Side-chain changes in a minibinder against a hydrogenase maturation protease

The target, a hydrogenase maturation protease from the Patescibacteria group (possibly a single domain): MKVYIVGNPLVKVDSLPFKLLPKLRKEFPEVRFEEADPTENFIPENDSIIIDTVVGIDHVRLFTDLDEFVPFSSVSAHDYDLGLHLQLLKKLGKIISVSILGIPISIDVSGKKKVMELLHSLFNRSARNPDVSS

The starting 68-residue minibinder: SLERDKRINKFIDNLFNLIYEYLKKKGKLSDEEIDKILDSQRDIFFIAVKKHGKKEAYKLAFAVIDDV

This is the structural model for those sequences.
């Protein structure tokens, strides 16, 4: 299973997913966590998860429909547009499906717990039925 | 800086490769016509990225794609 962390760790509002990364690697040692820059020829694997800071959400949220994500990515704190980038890759047939795990600009212990719960759920479903992801 | 400009141009090169691939797949334009369009757009994209950030280049990319 592949999980990408996108954003700029040097930008305060963007740094939270990167601060979670040590705990994520420890909790999921079998998962391939990779930092990614959408502007550096980024093409995610099909059925991968992208963790991203999303402005305008109150809670940790999973986006499985790219059309629902694009409005949030257009007003994001990033200097790039992850939603439009992924739409372009989809138009080209370079990706079929990816999920975005949206992190609010701030979370508490409850939000961190939700991240772990969602990832556990996603990895368990993927391990049980890998053919669904095609 | 010159290093930032180099990174912006590299980003634009990567984005233009995706636009080129899409326009080629669409099959309405010759390779030469696609090259002319992208050559005409490079300065616009560079200024947009330098002034407004990389996200603006994605909006321009979809505008180029939709214009065909």

The target site comprised a helical face bearing Leu84, His85, Gln87, Leu88, Leu89, Lys91 and Leu92, flanked by loop residues including Thr39, Glu40, Asn41, Ile43, Asp79, Tyr80, Asp81 and Lys94. The binder approached it with helices 1 and 3. All structures, and every gain, loss or tie described here, were computed rather than measured. Each variant was built on and compared with the incumbent, the best design up to that point.

1. K10H/L18I, both in helix 1, reduced predicted binding. His10 formed a hydrogen bond to target Glu40, which Lys10 had only grazed. However, Leu18 had lain against target Leu88, Leu89, Leu92 and Lys94, whereas Ile18 reached only Leu92. The lost packing may have outweighed the new bond, though the changes were not separated.

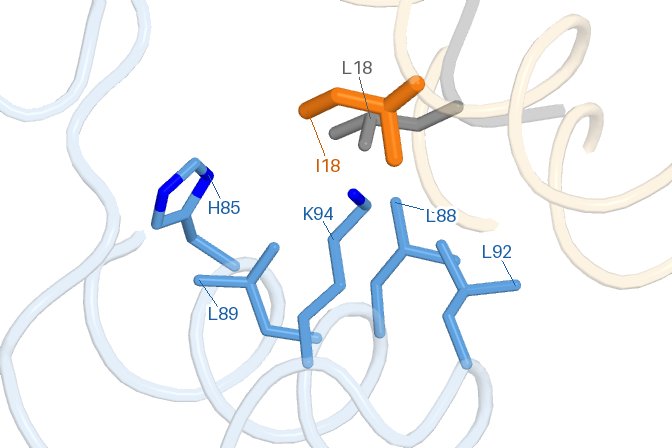
L18I near target Leu88, Leu89, Leu92 and Lys94, with the old side chain gray, the new one orange and target residues blue. These views use one predicted model apiece and draw its polar contacts as dashes; the text follows the consensus of the predictions, so the two can differ.

2. K55R, in helix 3, left predicted binding about the same. Lys55 had hydrogen-bonded to the backbone of target Ser74, Ser76 and Asp79 and rested against Asp79, Tyr80 and Asp81. Arginine traded much of that for a salt bridge to Asp81 and packing against Ser74, apparently an even exchange.

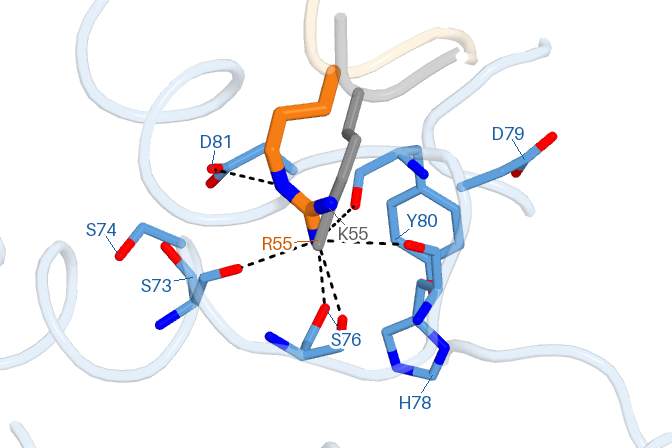
K55R near target Ser74, Ser76, Asp79 and Asp81.

3. Y58W, in helix 3, was expected to reduce affinity sharply. Tyr58 had contacted target Leu84 and His85, hydrogen-bonding to the latter. With tryptophan, no reliable binding geometry emerged, perhaps because the larger ring did not fit.

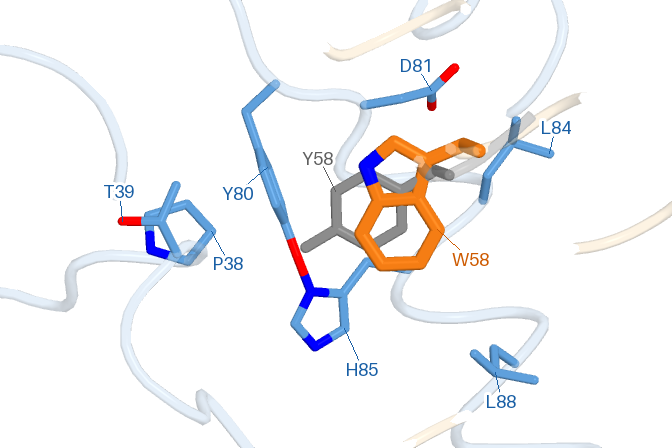
Y58W near target Leu84, His85 and Leu88.

4. With L18M, predicted binding was essentially unchanged. Methionine kept target Leu88 and Leu92 but lost Leu89 and Lys94. A flexible hydrophobic chain seemed an adequate substitute here, and the incumbent stayed.

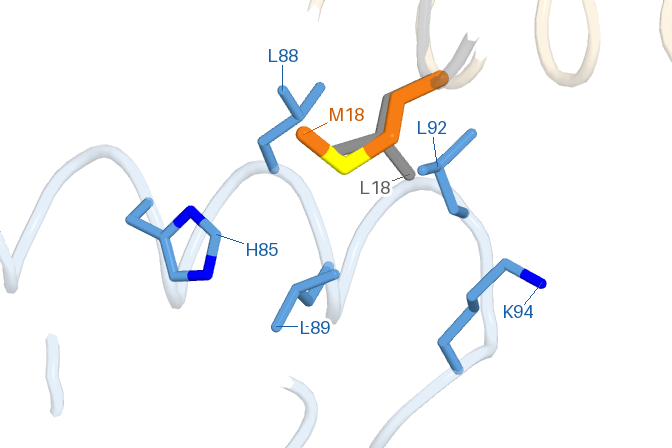
L18M near target Leu88, Leu89, Leu92 and Lys94.

5. F62Y/I65W, both in helix 3, greatly reduced predicted binding. Phe62 had nestled against target Leu84, Gln87, Leu88 and Lys91, with Ile65 just brushing the last two. The variant could not be placed with confidence, and either enlargement might have been responsible.

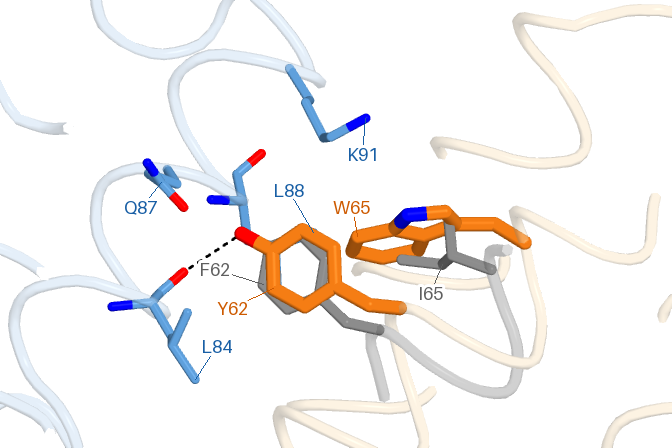
F62Y/I65W near target Leu84, Gln87, Leu88 and Lys91.

6. F62Q was expected to reduce affinity. Of the phenyl ring's packing, only a glancing contact with target Lys91 survived. A polar amide was probably poor cover for the leucines on this face.

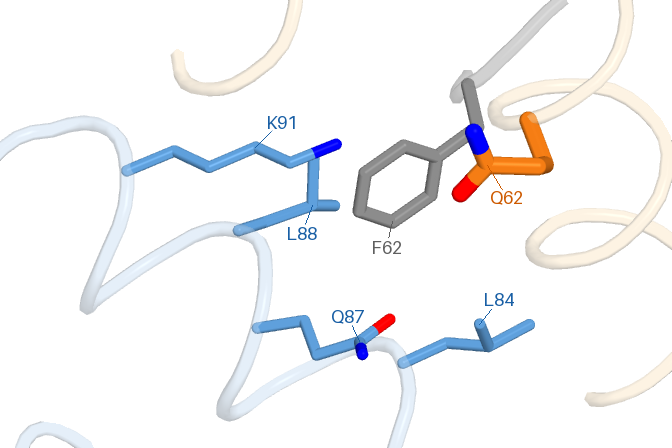
F62Q near target Leu84, Gln87, Leu88 and Lys91.

7. Predicted binding fell with Y58F. The ring still met target Leu84 and His85, but without a hydroxyl it could not hydrogen-bond to His85. This suggested that the bond was useful when a six-membered ring occupied the position.

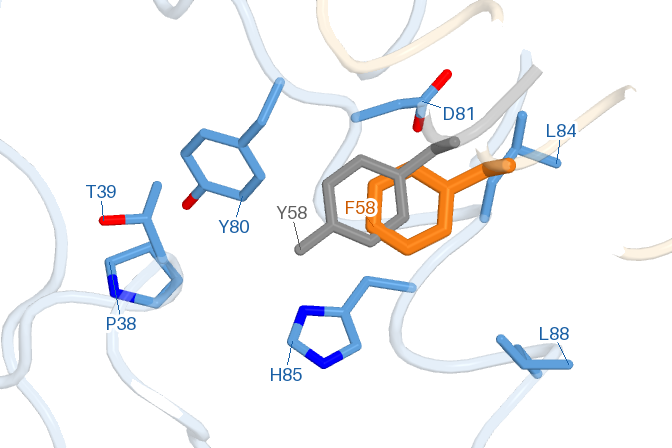
Y58F near target Leu84, His85 and Leu88.

8. F11W/Y58V, in helices 1 and 3, was expected to enhance affinity greatly and became the incumbent. Phe11 had leaned on target Thr39; Trp11 hydrogen-bonded to its backbone and reached Asn41. Val58 gave up target His85 and sat against Leu84 and Leu88, a natural match for a small hydrophobic side chain. Binder Asn14 gained a hydrogen bond to target Asn41, and binder Lys54 one to the Thr39 backbone. Meanwhile, binder Leu18 left the target leucines for Ile43. The interface appeared to have resettled, and neither change could be credited alone.

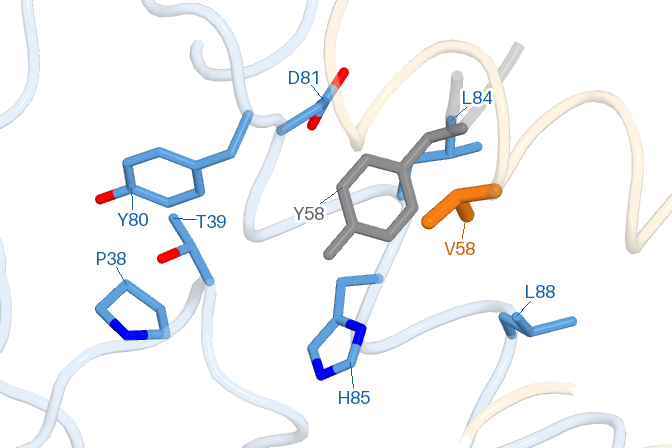
Y58V near target Leu84, His85 and Leu88.

9. K54R/K55R, in helix 3, made no appreciable difference to predicted binding and was not kept. Position 54 swapped a salt bridge with target Glu40 for one with Asp79. Arg55 added a salt bridge to target Asp81 and hydrogen bonds to the nearby loop backbone, while binder Trp11 lost its bond to target Thr39. These acidic loops seemed to accept either basic residue.

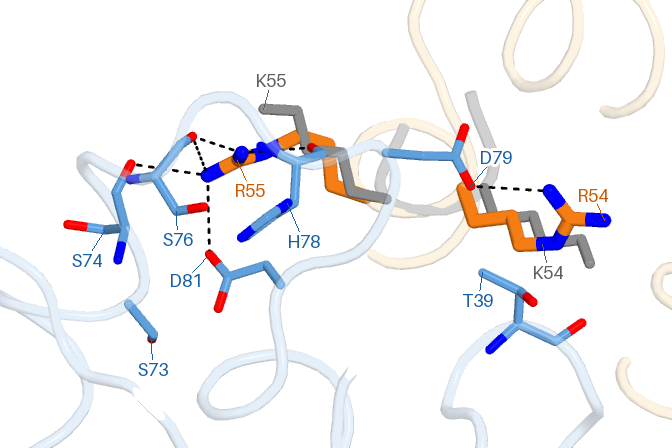
K54R/K55R near target Thr39, Ser76, Asp79 and Asp81.

10. N14D/V58Y, in helices 1 and 3, reduced predicted binding. Asp14, unable to donate a side-chain hydrogen bond, lost the one Asn14 had made with target Asn41. Tyr58 recovered its bond to target His85, but binder Trp11 and Lys54 lost theirs to the Thr39 backbone, and binder Leu18 left target Ile43. Several of the previous gains were thus undone, by either change or both.

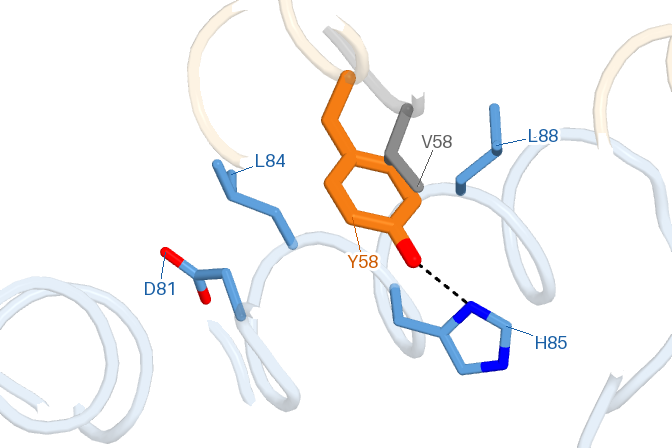
V58Y near target Leu84, His85 and Leu88.

11. K54Y improved predicted binding, giving a new incumbent. Lys54 had made a salt bridge with target Glu40 and a hydrogen bond to the Thr39 backbone. Tyrosine surrendered both, but packed against Thr39, Asp79 and Tyr80 and made a backbone-to-backbone hydrogen bond with Asp79. Binder Trp11 switched from hydrogen bonding to packing at target Thr39. A ring bridging the two loops was plausibly worth more than the charge pair.

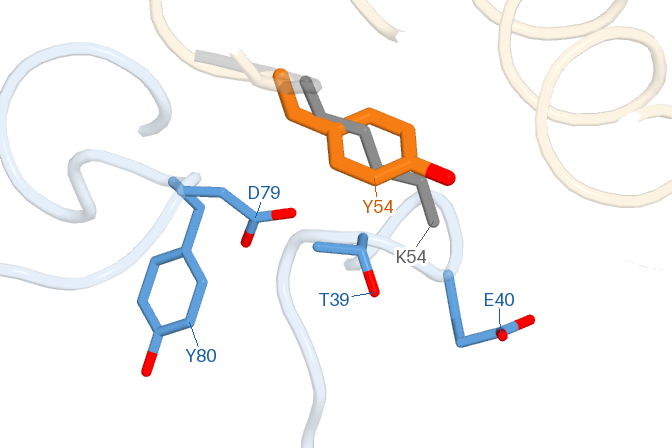
K54Y near target Thr39, Glu40, Asp79 and Tyr80.

12. N14Q/K59E, in helices 1 and 3, was expected to reduce affinity. The longer Gln14 still touched target Asn41 but no longer hydrogen-bonded to it, and binder Trp11 lost Asn41 too. Glu59 contacted target Leu84 as lysine had. Disruption around Asn41 was a likely cause, although the charge reversal could have contributed.

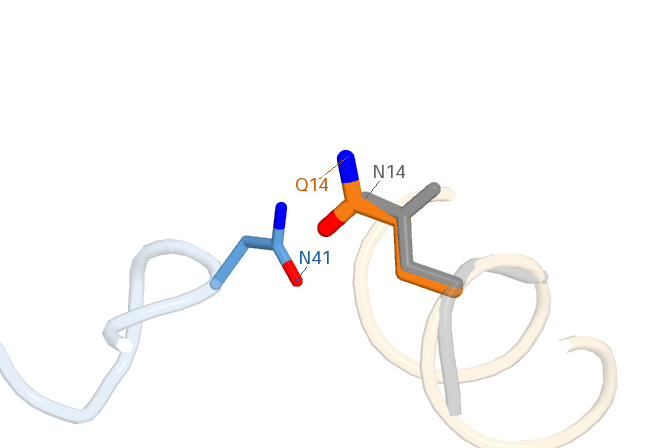
N14Q near target Asn41.

13. Predicted binding dropped steeply with E21W/F62Y, in helices 1 and 3. Glu21 had formed a salt bridge with target Lys94, whereas Trp21 found no lasting partner. Tyr62 hydrogen-bonded to the backbone of target Leu88 but lost Leu84. Both variants containing Tyr62 had now fared badly, though neither isolated it.

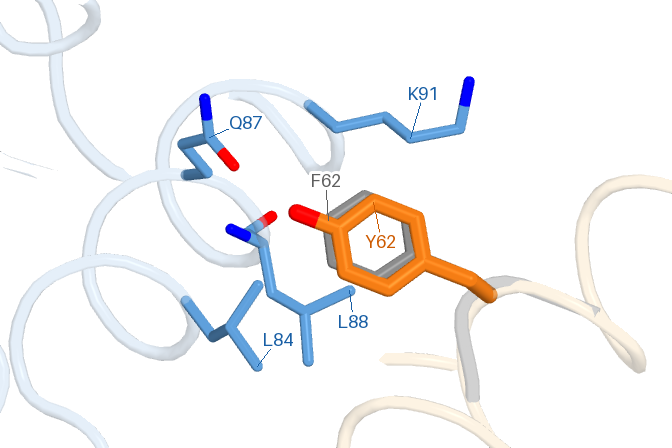
F62Y near target Leu84, Gln87, Leu88 and Lys91.

14. A61S/D66N, both in helix 3, was expected to reduce affinity substantially. Serine lost the contact Ala61 had with target Leu88, and neutral Asn66 turned the salt bridge with target Lys91 into a hydrogen bond. The binder shifted, with Trp11 leaving target Asn41 and Leu18 leaving target Ile43. A new salt bridge from binder Arg4 to target Asp79 evidently did not compensate.

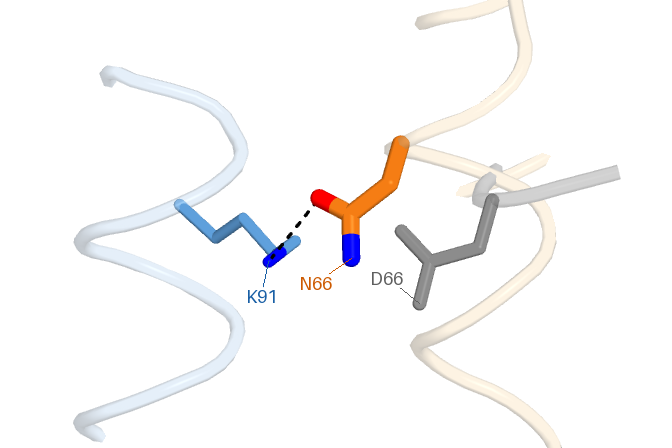
D66N near target Lys91.

15. F62W alone caused a large fall in predicted binding. The indole retained target Gln87, Leu88 and Lys91 but lost Leu84, and binder Asp66 lost its salt bridge to target Lys91. Together with the glutamine result, this implied that position 62 needed the right shape as well as hydrophobicity.

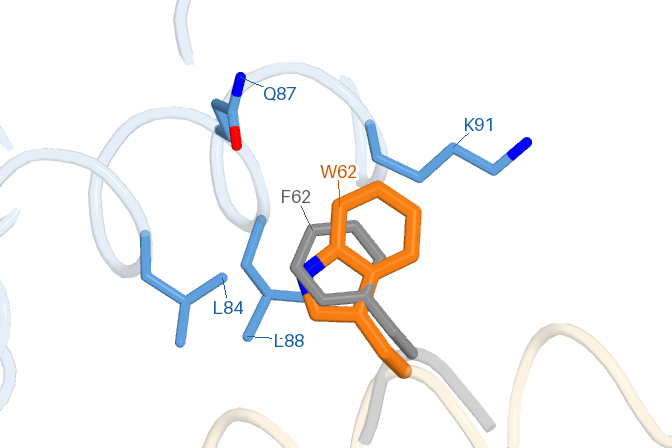
F62W near target Leu84, Gln87, Leu88 and Lys91.

16. R7P, in helix 1, reduced predicted binding. Arg7 had supplied a hydrogen bond to target Thr39 and a salt bridge to Glu40, and proline made no persistent contact. It may also have strained the helix.

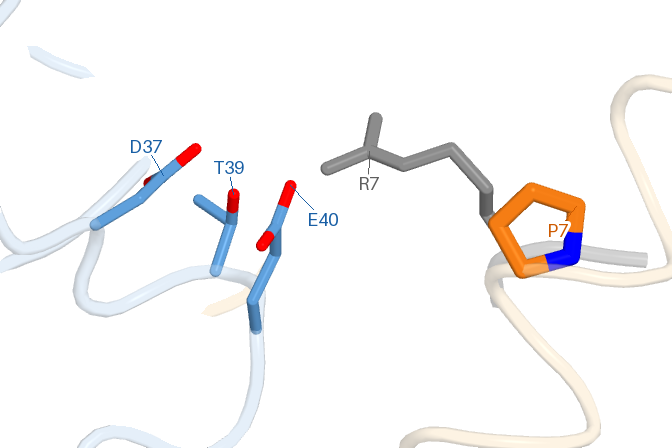
R7P near target Asp37, Thr39 and Glu40.

17. R7N/G53K, in helix 1 and the loop before helix 3, was expected to reduce affinity. Asn7 also lost target Thr39 and Glu40, while Lys53 only skimmed target Asp79, as glycine had. The loss shared with R7P pointed to arginine's reach and charge, though a cost from replacing the glycine remained possible.

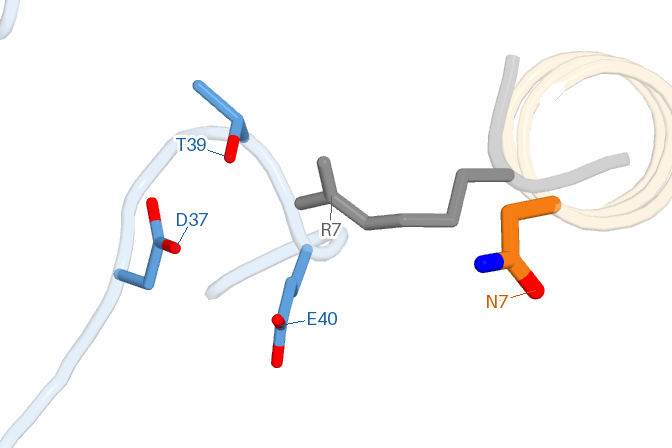
R7N near target Asp37, Thr39 and Glu40.

The best design overall was variant 11, carrying F11W/K54Y/Y58V. It had a confidently modelled interface and greatly improved predicted binding relative to the start.

Its sequence: SLERDKRINKWIDNLFNLIYEYLKKKGKLSDEEIDKILDSQRDIFFIAVKKHGYKEAVKLAFAVIDDV

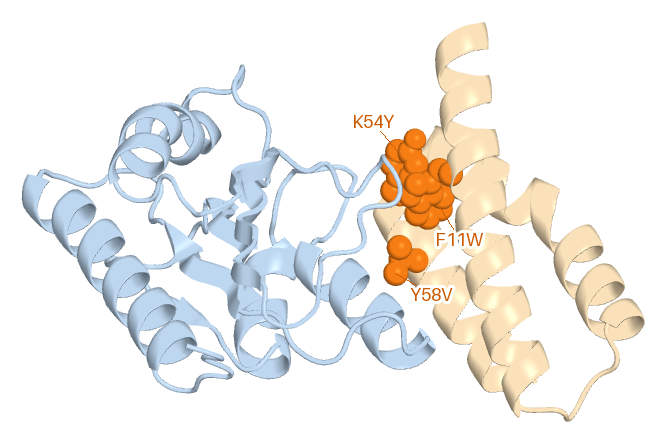
The final complex, with the target pale blue, the binder pale orange and side chains that differ from the start as orange spheres.

On the target's helix, the predictions favored closely fitted hydrophobic side chains: binder Phe62 across target Leu84 and Leu88, with Val58 and Ala61 alongside. Binder Tyr22 and Ile65 covered target Leu92, and binder Leu18 met target Ile43. At the edge, the preferred design kept binder acids Glu21 and Asp66 opposite target Lys94 and Lys91.

At the target's loops, they favored aromatic packing supported by polar contacts. Binder Trp11, introduced together with Val58, lay against target Thr39 and Asn41, and binder Tyr54 spanned target Thr39, Asp79 and Tyr80. The supporting binder residues were Arg7 for target Glu40, Asn14 for target Asn41, and a basic residue at 55 for the loop around target Asp79.

The clearest things to avoid in the binder, according to these predictions, were tryptophan at 58, replacing Phe62 with something bulkier or polar, and losing Arg7. Variants altering Asn14 or removing either edge acid also fared worse, but always alongside a second change. An added hydrogen bond or salt bridge was not enough by itself to improve predicted binding.